# Designing an antibody against the helical face of barstar

The site on barstar, the barnase inhibitor from Zymobacter palmae, poses a mixed chemical problem. Its helices carry hydrophobic side chains among aspartates and arginines, so an antibody must cover greasy surface while leaving each charge either a partner or access to water. Every structure and binding outcome here comes from computational prediction, with nothing measured.

Target: MSIAIIEGKAIEKEKDVYVQVASQIDFGVGYGYNYHAFLDRLGYDLERPIHIVWKDHAVSKDVLGRDFDRLVDLMEQIKRDDERFCPEGERFTFSLE

Starting antibody Fv: VH: EVQLVESGGGLVQPGGSLRLSCAASGYTYTIYVIHWVRQAPGKGLEWIGGIHHRIGKTIFSPKFKGRFTISADTSKNTAYLQMNSLRAEDTAVYYCARFGPLGFFPYWGQGTLVTVSS VL: DIQMTQSPSSLSASVGDRVTITCRASSSISSSLLHWYQQKPGKAPKLLIYSYSYLESGVPSRFSGSRSGTDFTLTISSLQPEDFATYYCQQSNDLTTFGQGTKVEIK

The two are predicted to dock like this:
């Protein structure tokens, strides 16, 4: 199980999310610390199970605005796809706290 | 640096079969899902289907189930579209495109023309 | 199946005009799962906007996307000669469906 915690109070820009997660889950060489790289790693490249906890997410939403919504929508879509096709215990999941 | 090259198009008679290939290059490690999209002359884009990257099962548009088969050879980084019992309405440019996790297509091949005519 | 209906089917406009193309989903979709493509004659489609409002790399800032309910809008703030093309929306919320396309012609 790979687990990453996003400290929402420490998020000042979108890249901070990519940095925090990649410091806790090995994203491999060549990771570009941008939305498309994050999308590809979480959606396709990284082995399951994976769990991300976004602590104090409301603070992050205030700072990031629509970029927060985009990141949550990305994670929700990946979670939904895994629920359709992957066995329990081999899925991407996340929580907003 | 992802490149997609379709091949195998051409003229085929009604009732015939044709296999299209999509060779992919520029991947850094895991194989990306390649989907097929076609466009009849003067018409819009139609999504055909692809292979789910984790379970290897085909996902089709409901319109195309039955006559078409999608497969891949991961050792060759190549996707295939097998088309059987071809009809005149299957005349189109056939594209392969990289399907992203949010379902948008950032990379497309240049297409290969399939003409179904007597 | 989620149907995407584009309007208008075609339009003519002058260089410098503001152009608006609408794509309506037949049922509610996540805005992150609506995308726009530009296609020029004889070329493959090119991703223009992903997740309704985010410009793909290299796309000029005169292009923008927005949403109101089930209506998604592509706007070109000041039409340029190179914007002569057909535009498609695409949803990825439930399988994949393209709109029928909108042809933009320069007067």
């Amino acid at each position: 199980m790979s687990i990453a915690i996003i400290e929402g109070k420490a998020i000042e820009k979108e890249k901070d999310v990519y940095v925090q997660v990649a410091s806790q889950i090995d994203f491999g060489v060549g990771y570009g610390y941008n939305y498309h790289a994050f999308l590809d790693r979480l959606g396709y490249d990284l082995e399951r199970p994976i769990h991300i906890v976004w602590k104090d997410h409301a603070v992050s939403k205030d700072v990031l605005g629509r970029d927060f919504d985009r990141l949550v929508d990305l994670m929700e879509q990946i979670k939904r796809d895994d629920e359709r096709f992957c066995p329990e215990g081999e899925r991407f999941t996340f929580s907003l706290e | 640096e992802v490149q997609l090259v379709e091949s195998g198009g051409g003229l085929v008679q009604p009732g015939g079969s044709l296999r299209l290939s999509c060779a992919a290059s520029g991947y850094t490690y895991t194989i990306y899902v390649i989907h097929w999209v076609r466009q009849a002359p003067g018409k819009g884009l139609e999504w055909i289907g692809g292979i789910h990257h984790r379970i290897g099962k085909t996902i089709f548009s409901p319109k195309f189930k039955g006559r078409f088969t999608i497969s891949a050879d991961t050792s060759k980084n190549t996707a295939y579209l097998q088309m059987n019992s071809l009809r005149a309405e299957d005349t189109a440019v056939y594209y392969c495109a990289r399907f992203g996790p949010l379902g948008f297509f950032p990379y497309w091949g240049q297409g290969t023309l399939v003409t179904v005519s007597s | 199946d989620i149907q995407m209906t584009q309007s208008p089917s075609s339009l003519s406009a002058s260089v410098g005009d503001r152009v608006t193309i609408t794509c309506r989903a037949s049922s509610s979709i996540s805005s992150s799962l609506l995308h726009w493509y530009q296609q020029k004659p004889g070329k493959a489609p090119k991703l223009l906007i992903y997740s309704y409002s985010y410009l793909e790399s290299g796309v000029p800032s005169r292009f923008s996307g927005s949403r109101s309910g089930t209506d998604f809008t592509l706007t070109i703030s000041s039409l340029q000669p190179e914007d002569f093309a057909t535009y498609y929306c695409q949803q990825s919320n439930d399988l994949t469906t393209f709109g029928q396309g909108t042809k933009v012609e320069i007067k």

Numbering is sequential along each chain. Antibody residues are marked heavy-chain or light-chain, and the rest are barstar's. Each step modifies the best design so far, called the reference, and is judged against it.

## The Phe85 edge and the central helices

Step 1 changes heavy-chain Ile55 and Ile59 to Leu. The former rests on target Phe85, and the latter grazes it. The variant is predicted to bind much more weakly. It has no reliable pose, so the cause is unclear, though isomers with different branching need not pack alike.

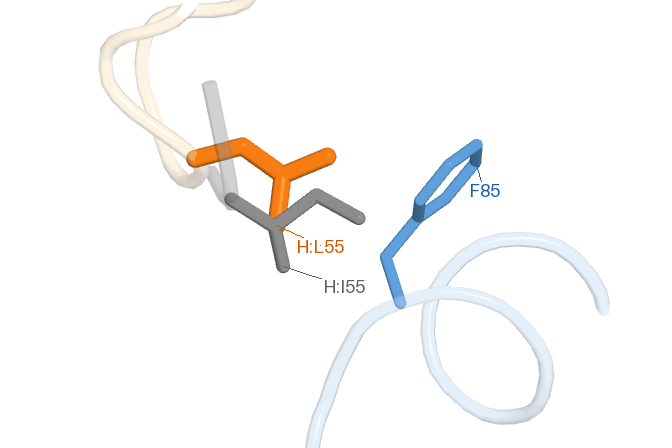
Heavy-chain Ile55 to Leu beside Phe85, with the old side chain gray, the new one orange and the target blue. Dashes in these pictures mark polar contacts in a single prediction; some don't hold up in repeat predictions, and the text doesn't count them.

Step 2 changes heavy-chain Phe99 to Arg, Gly100 to Asp and Phe104 to Tyr, plus light-chain Asn93 to Tyr. The first two hydrogen-bond to target Tyr44 through their backbones, the third lies against His36 and Leu39, and the fourth skims Arg80. This design is expected to be a stronger binder and becomes the reference. Both Tyr44 bonds persist, light-chain Tyr93 adds packing and a backbone hydrogen bond at Arg80, and light-chain Asp94 pairs with Arg84. These gains may outweigh placing heavy-chain Asp100 near the like charge of Asp40.

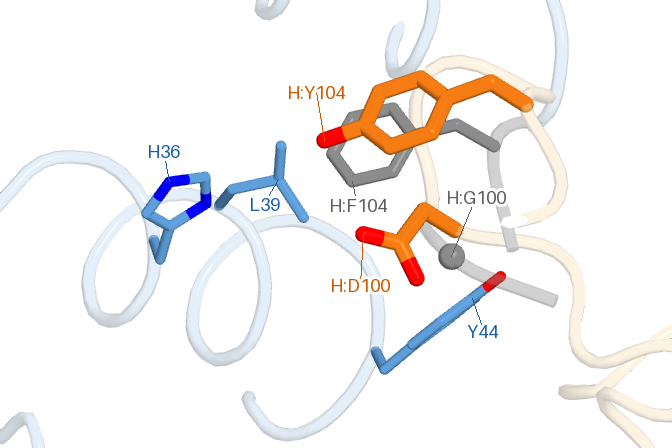
Heavy-chain Gly100 to Asp and Phe104 to Tyr, with target His36, Leu39 and Tyr44.

Step 3 changes heavy-chain Arg54 to Leu and light-chain Tyr52 to Asn. The arginine hydrogen-bonds to the target backbone at Gly43, Tyr44 and Leu46 and lies against Arg48 and Cys86; the tyrosine has no lasting contact. The pair is expected to hurt badly, and no dependable complex emerges. Leucine's inability to make those bonds may contribute.

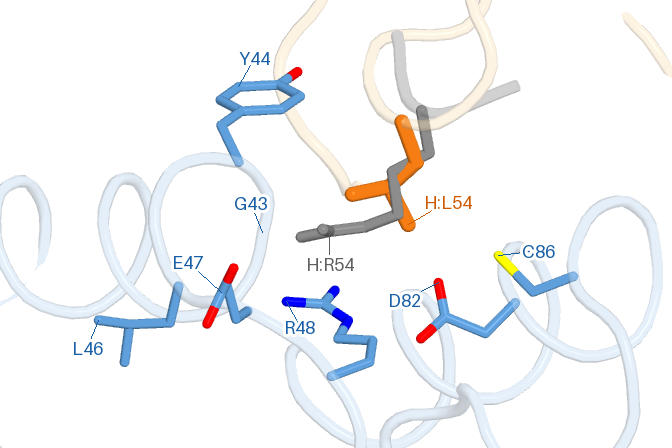
Heavy-chain Arg54 to Leu near target Gly43, Tyr44, Leu46, Arg48 and Cys86.

Step 4 changes heavy-chain Ile55, which rests on Phe85, to Ser, and heavy-chain Lys57, which has no regular partner, to Gly. The result is predicted to bind much more tightly and becomes the reference. Serine still meets Phe85, while heavy-chain Arg99 gains a salt bridge to Asp81 and heavy-chain Ile59 reaches Arg84. Heavy-chain His52 gives up its Asp81 bond. Smaller side chains may let the loops settle differently, but neither change is tested alone.

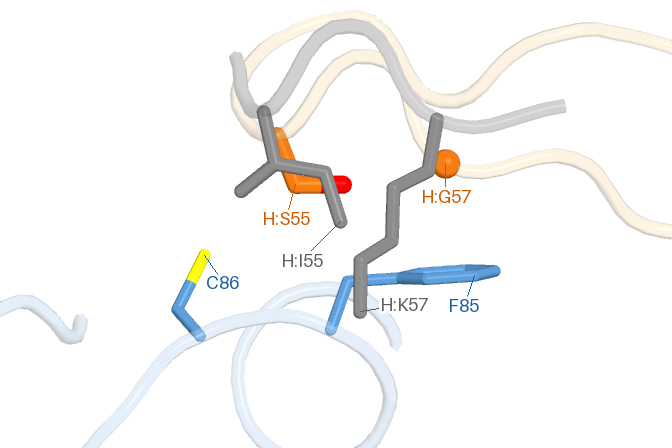
Heavy-chain Ile55 to Ser and Lys57 to Gly, with target Phe85 and Cys86.

Step 5 changes heavy-chain His52 to Asn and Arg54 to Tyr, plus light-chain Leu33 to Gln and Tyr54 to Asn. The histidine touches Phe85, the arginine bonds to Tyr44's backbone, the leucine grazes Gln77 and Arg80, and the tyrosine bonds to Arg66 and Asp67. A much weaker binder is expected. No placement is trustworthy, perhaps because both flanks of the interface are disturbed together.

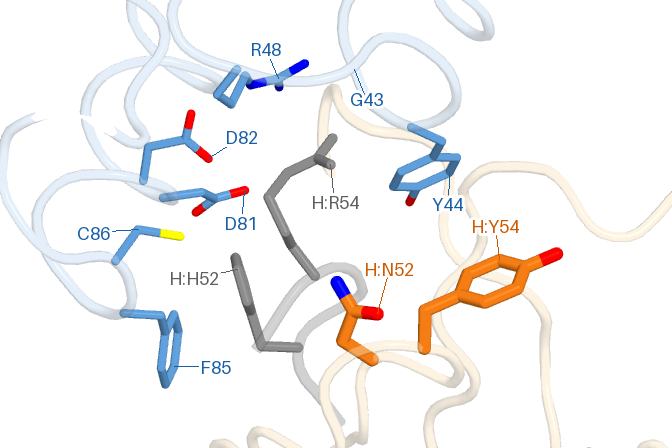
Heavy-chain Arg54 to Tyr and His52 to Asn, laid onto the earlier pose near target Tyr44, Arg48, Asp81 and Phe85.

## The Leu39 patch and the Arg66–Arg70 flank

Step 6 changes heavy-chain Pro101 to Leu and light-chain Tyr54 to Glu. The proline nestles against Leu39, Gly43 and Tyr44, while the tyrosine lies on Arg66 and Arg70 and bonds to Asp67. Predicted binding is much weaker. The pose is unresolved, but glutamate could repel Asp67, and losing proline could alter the loop's shape.

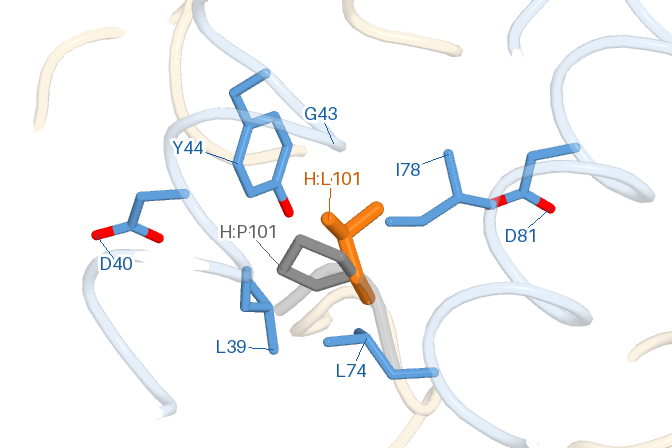
Heavy-chain Pro101 to Leu among target Leu39, Gly43, Tyr44 and Ile78.

Step 7 changes heavy-chain Arg99 to Lys and Pro101 to Gly, plus light-chain Ser30 to Pro and Tyr52 to Trp. In order, the old residues pair with Asp81, cover the Leu39 patch, brush Asp73 and brush Arg66. The set is expected to hurt greatly. Lysine keeps the salt bridge and tryptophan leans on Arg66, but glycine offers only a backbone bond to Tyr44, and heavy-chain Arg98 loses its bridge to Asp40. Lost proline packing is a plausible cause.

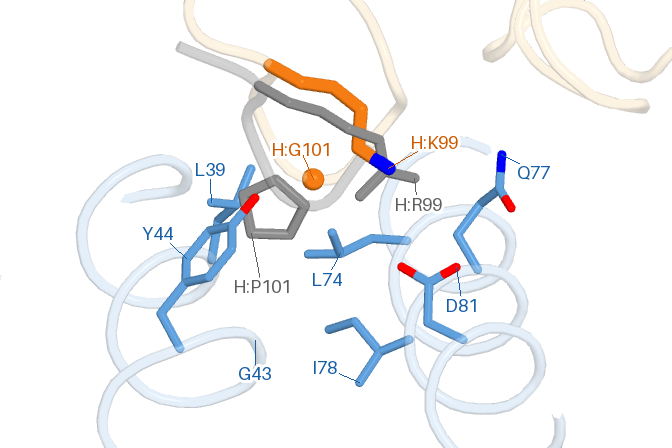
Heavy-chain Pro101 to Gly and Arg99 to Lys, with target Leu39, Tyr44 and Asp81.

Step 8 changes heavy-chain Asp100, on Leu39 and near Asp40, to Asn, and light-chain Tyr54, which engages Arg66, Asp67 and Arg70, to Arg. This variant is predicted to bind much more weakly. Asparagine makes a backbone bond to Tyr44. The new arginine bridges to Glu14 and Asp67 but sits beside Arg70, and heavy-chain Arg99 loses Asp81. That repulsion and loss may outweigh the new pairs.

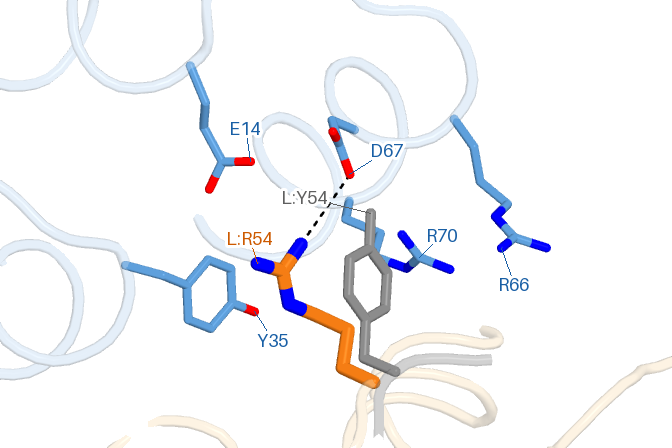
Light-chain Tyr54 to Arg near target Glu14, Tyr35, Arg66, Asp67 and Arg70.

Step 9 changes light-chain Tyr50 to Phe and Leu95 to Ile. The tyrosine contacts Tyr35 and His36 and hydrogen-bonds to His36 and Arg70; the leucine just reaches Arg84. The design is expected to be a much weaker binder. Phenylalanine keeps the packing without the bonds, suggesting that the hydroxyl matters. However, isoleucine also leaves the target, and the Asp81 salt bridge disappears.

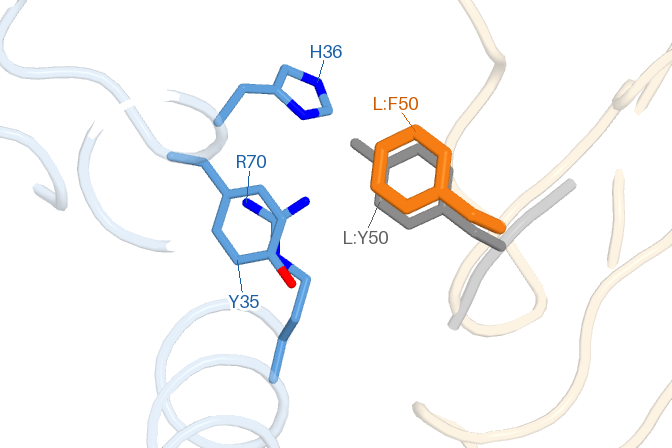
Light-chain Tyr50 to Phe, with target Tyr35, His36 and Arg70.

Step 10 changes heavy-chain Gly57 to Leu, Arg98 to Leu and Pro101 to Phe, plus light-chain Tyr52 to Val. These respectively skim Phe85, pair with Asp40, cover the Leu39 patch and skim Arg66. Much weaker binding is predicted, with no credible pose. Removing a charge partner while adding bulk at the center may be responsible.

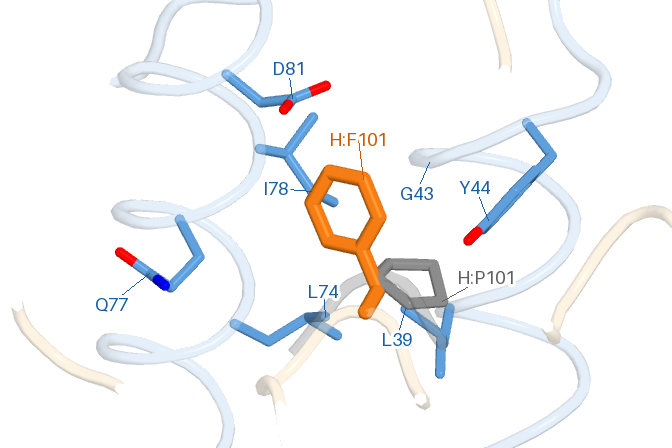
Heavy-chain Pro101 to Phe among target Leu39, Tyr44, Leu74 and Ile78.

## The Asp73–Asp81 helix and its neighbors

Step 11 changes heavy-chain His52 to Gly, Asp100 to Glu and Leu102 to Met, plus light-chain Leu95 to Gly. The first touches Phe85, the second Leu39, the third Asp73 and Leu74, and the fourth grazes Arg84. The combination is expected to hurt. Glutamate and methionine preserve their contacts, but the glycines touch little or nothing, and heavy-chain His53 trades its Gly43 bond for one to Asp82. Thinner packing near Phe85 may contribute.

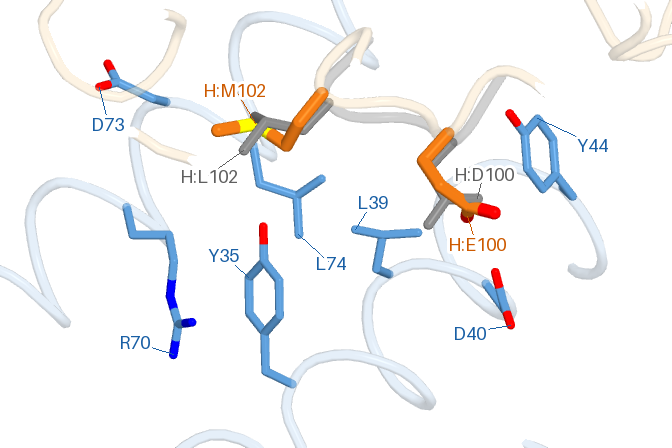
Heavy-chain Leu102 to Met and Asp100 to Glu, with target Leu39, Asp40, Asp73 and Leu74.

Step 12 returns heavy-chain Arg99, the partner of Asp81, to Phe, and light-chain Tyr93, which lies on Arg80, to Asn. The reversion is predicted to bind much more weakly. Both residues make backbone bonds, to Tyr44 and Arg80 respectively, but the salt bridge and tyrosine packing vanish. One or both probably support the interface.

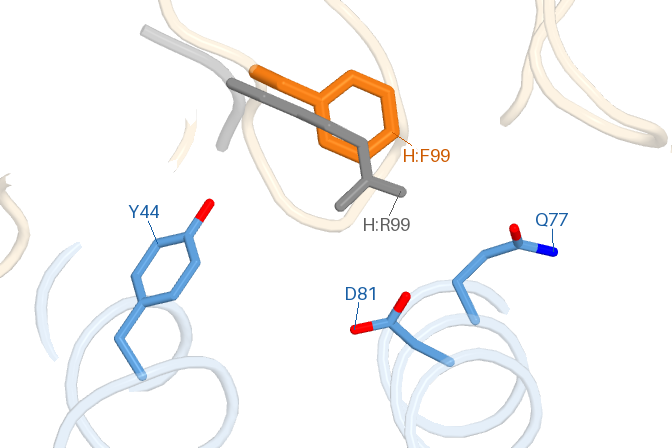
Heavy-chain Arg99 to Phe near target Tyr44, Gln77 and Asp81.

Step 13 changes heavy-chain Ser55 to Asn, Leu102 to Lys and Tyr104 to Arg, plus light-chain Ser30 to Gly. The first meets Phe85 and the second Asp73 and Leu74; the third brushes Tyr35, His36 and Leu39, and the fourth Asp73. A far weaker binder is expected. Its placement is uncertain, though burying lysine against Leu74 could be costly.

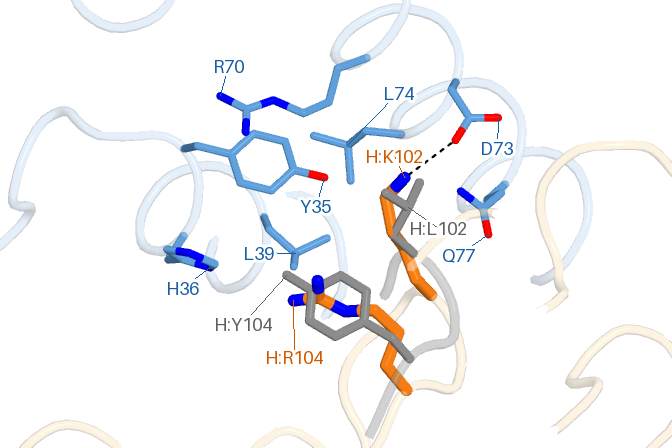
Heavy-chain Leu102 to Lys and Tyr104 to Arg, with target Tyr35, His36, Leu39, Asp73 and Leu74.

## Around Asp40 and Tyr44

Step 14 changes heavy-chain Asp100, against Leu39, to His, and light-chain Ser53, hydrogen-bonded to Arg66, to Thr. Together they are expected to hurt severely. Either larger side chain might crowd its neighbors, but there is no reliable structure to show it.

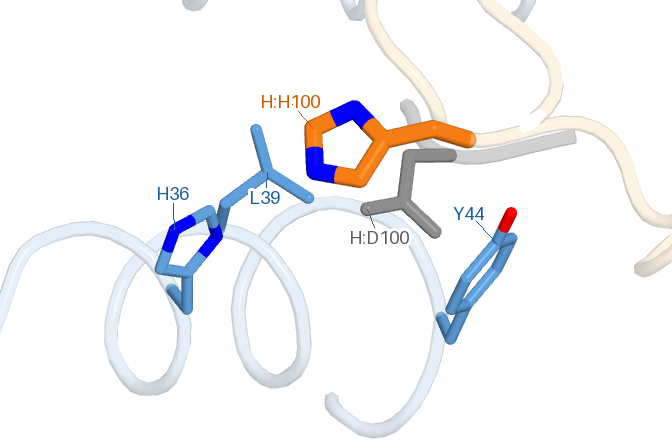
Heavy-chain Asp100 to His beside target His36, Leu39 and Tyr44.

Step 15 changes heavy-chain Pro101, on the Leu39 patch, to Arg, and light-chain Tyr93, on Arg80, to Ser. The variant is predicted to bind much more weakly. Arginine reaches further, to Leu74 and Ile78, and pairs with Asp81, while serine makes a backbone bond to Arg80. Yet heavy-chain Arg98 loses Asp40 and heavy-chain Arg99 loses Tyr44, suggesting that the long side chain unsettles its loop.

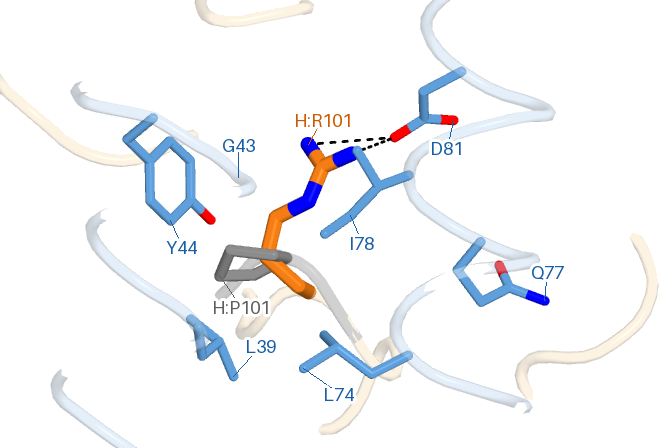
Heavy-chain Pro101 to Arg among target Leu39, Tyr44, Leu74, Ile78 and Asp81.

Step 16 changes heavy-chain Pro101, on the same patch, to Val, and light-chain Ser32, which touches and hydrogen-bonds to Asp73, to Gly. Weaker binding is predicted. Valine contacts Leu39, Tyr44, Leu74 and Ile78, but glycine retains only a backbone bond, and the Asp40 salt bridge is lost. The hydrophobic contact apparently fails to repay these losses.

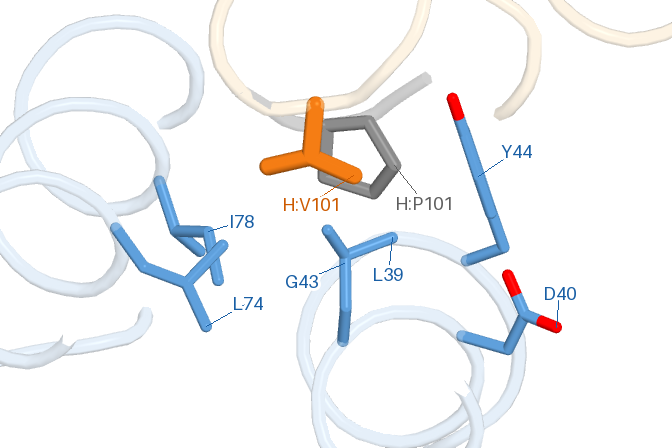
Heavy-chain Pro101 to Val, with target Leu39, Tyr44, Leu74 and Ile78.

Step 17 changes heavy-chain Tyr32, which has no persistent contact, to Arg, and heavy-chain Tyr104, which grazes Tyr35, His36 and Leu39, to Leu. The pair is expected to help, and this design becomes the reference. The new arginine lies on Tyr44 and takes over the Asp40 salt bridge from heavy-chain Arg98, while leucine stays off the target. Heavy-chain Asp100 is no longer close to Asp40, so a better charge arrangement may explain the gain.

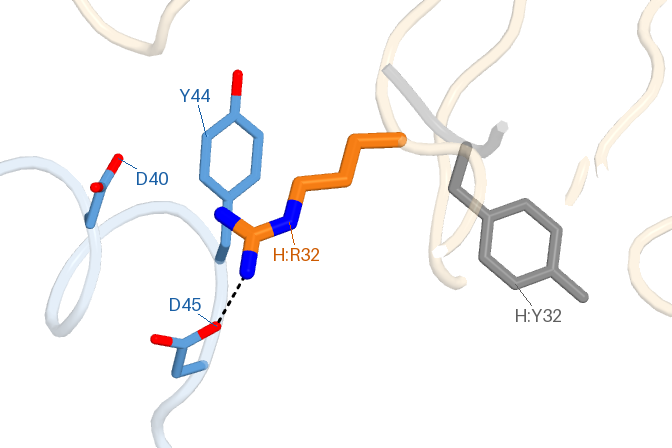
Heavy-chain Tyr32 to Arg near target Asp40, Tyr44 and Asp45.

Step 18 changes heavy-chain Val33, which skims Tyr44, to Ala, and heavy-chain Asp100, against Leu39, to Glu. This is expected to be a weaker binder. Alanine still skims Tyr44, but glutamate only brushes Leu39 and Tyr44, heavy-chain Pro101 leaves Gly43, and light-chain Ser92 loses its Gln77 bond. The central fit may have loosened.

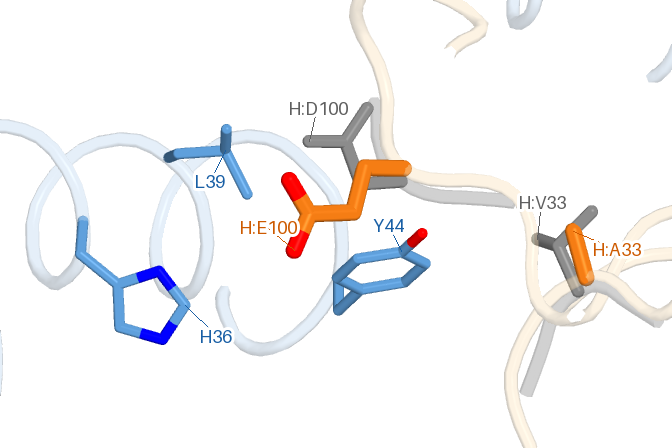
Heavy-chain Asp100 to Glu and Val33 to Ala, with target His36, Leu39 and Tyr44.

## The whole interface

The best design comes from step 17 and is predicted to bind much more tightly than the start, with a confidently modelled interface. It carries heavy-chain Arg32, Ser55, Gly57, Arg99, Asp100 and Leu104, and light-chain Tyr93.

Final design: VH: EVQLVESGGGLVQPGGSLRLSCAASGYTYTIRVIHWVRQAPGKGLEWIGGIHHRSGGTIFSPKFKGRFTISADTSKNTAYLQMNSLRAEDTAVYYCARRDPLGLFPYWGQGTLVTVSS VL: DIQMTQSPSSLSASVGDRVTITCRASSSISSSLLHWYQQKPGKAPKLLIYSYSYLESGVPSRFSGSRSGTDFTLTISSLQPEDFATYYCQQSYDLTTFGQGTKVEIK

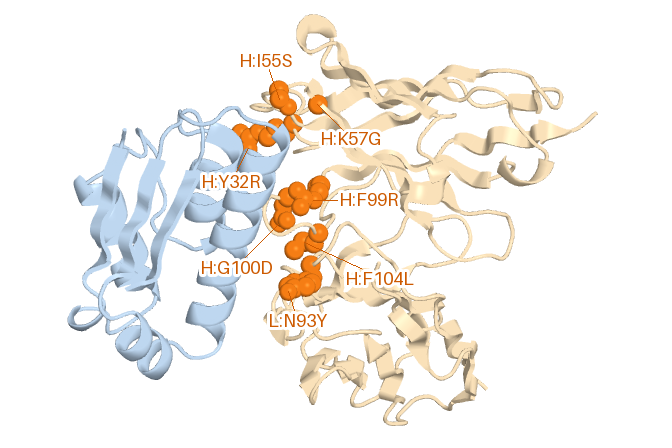
The final complex, with barstar pale blue, the antibody pale orange and side chains that differ from the start as orange spheres.

The predictions favor a compact hydrophobic center with paired charges around it. Heavy-chain Pro101 and Leu102 cover target Leu39, Tyr44, Leu74 and Ile78, while heavy-chain Arg32 and Arg99 meet Asp40 and Asp81. At the Phe85 edge, they favor small residues at heavy-chain 55 and 57, with heavy-chain His52, Arg54 and Ile59 retained. From the light chain, they favor hydroxyl-bearing Ser32, Tyr50, Ser53 and Tyr54 facing target Arg66 through Asp73, and light-chain Tyr93 beside Arg80.

They disfavor replacing heavy-chain Pro101, exchanging heavy-chain Asp100 for Asn, Glu or His, and stripping the light-chain hydroxyls. Because every change comes with others, these preferences are inferences. A new salt bridge is not enough on its own: the favored designs add theirs while preserving most of the surrounding packing.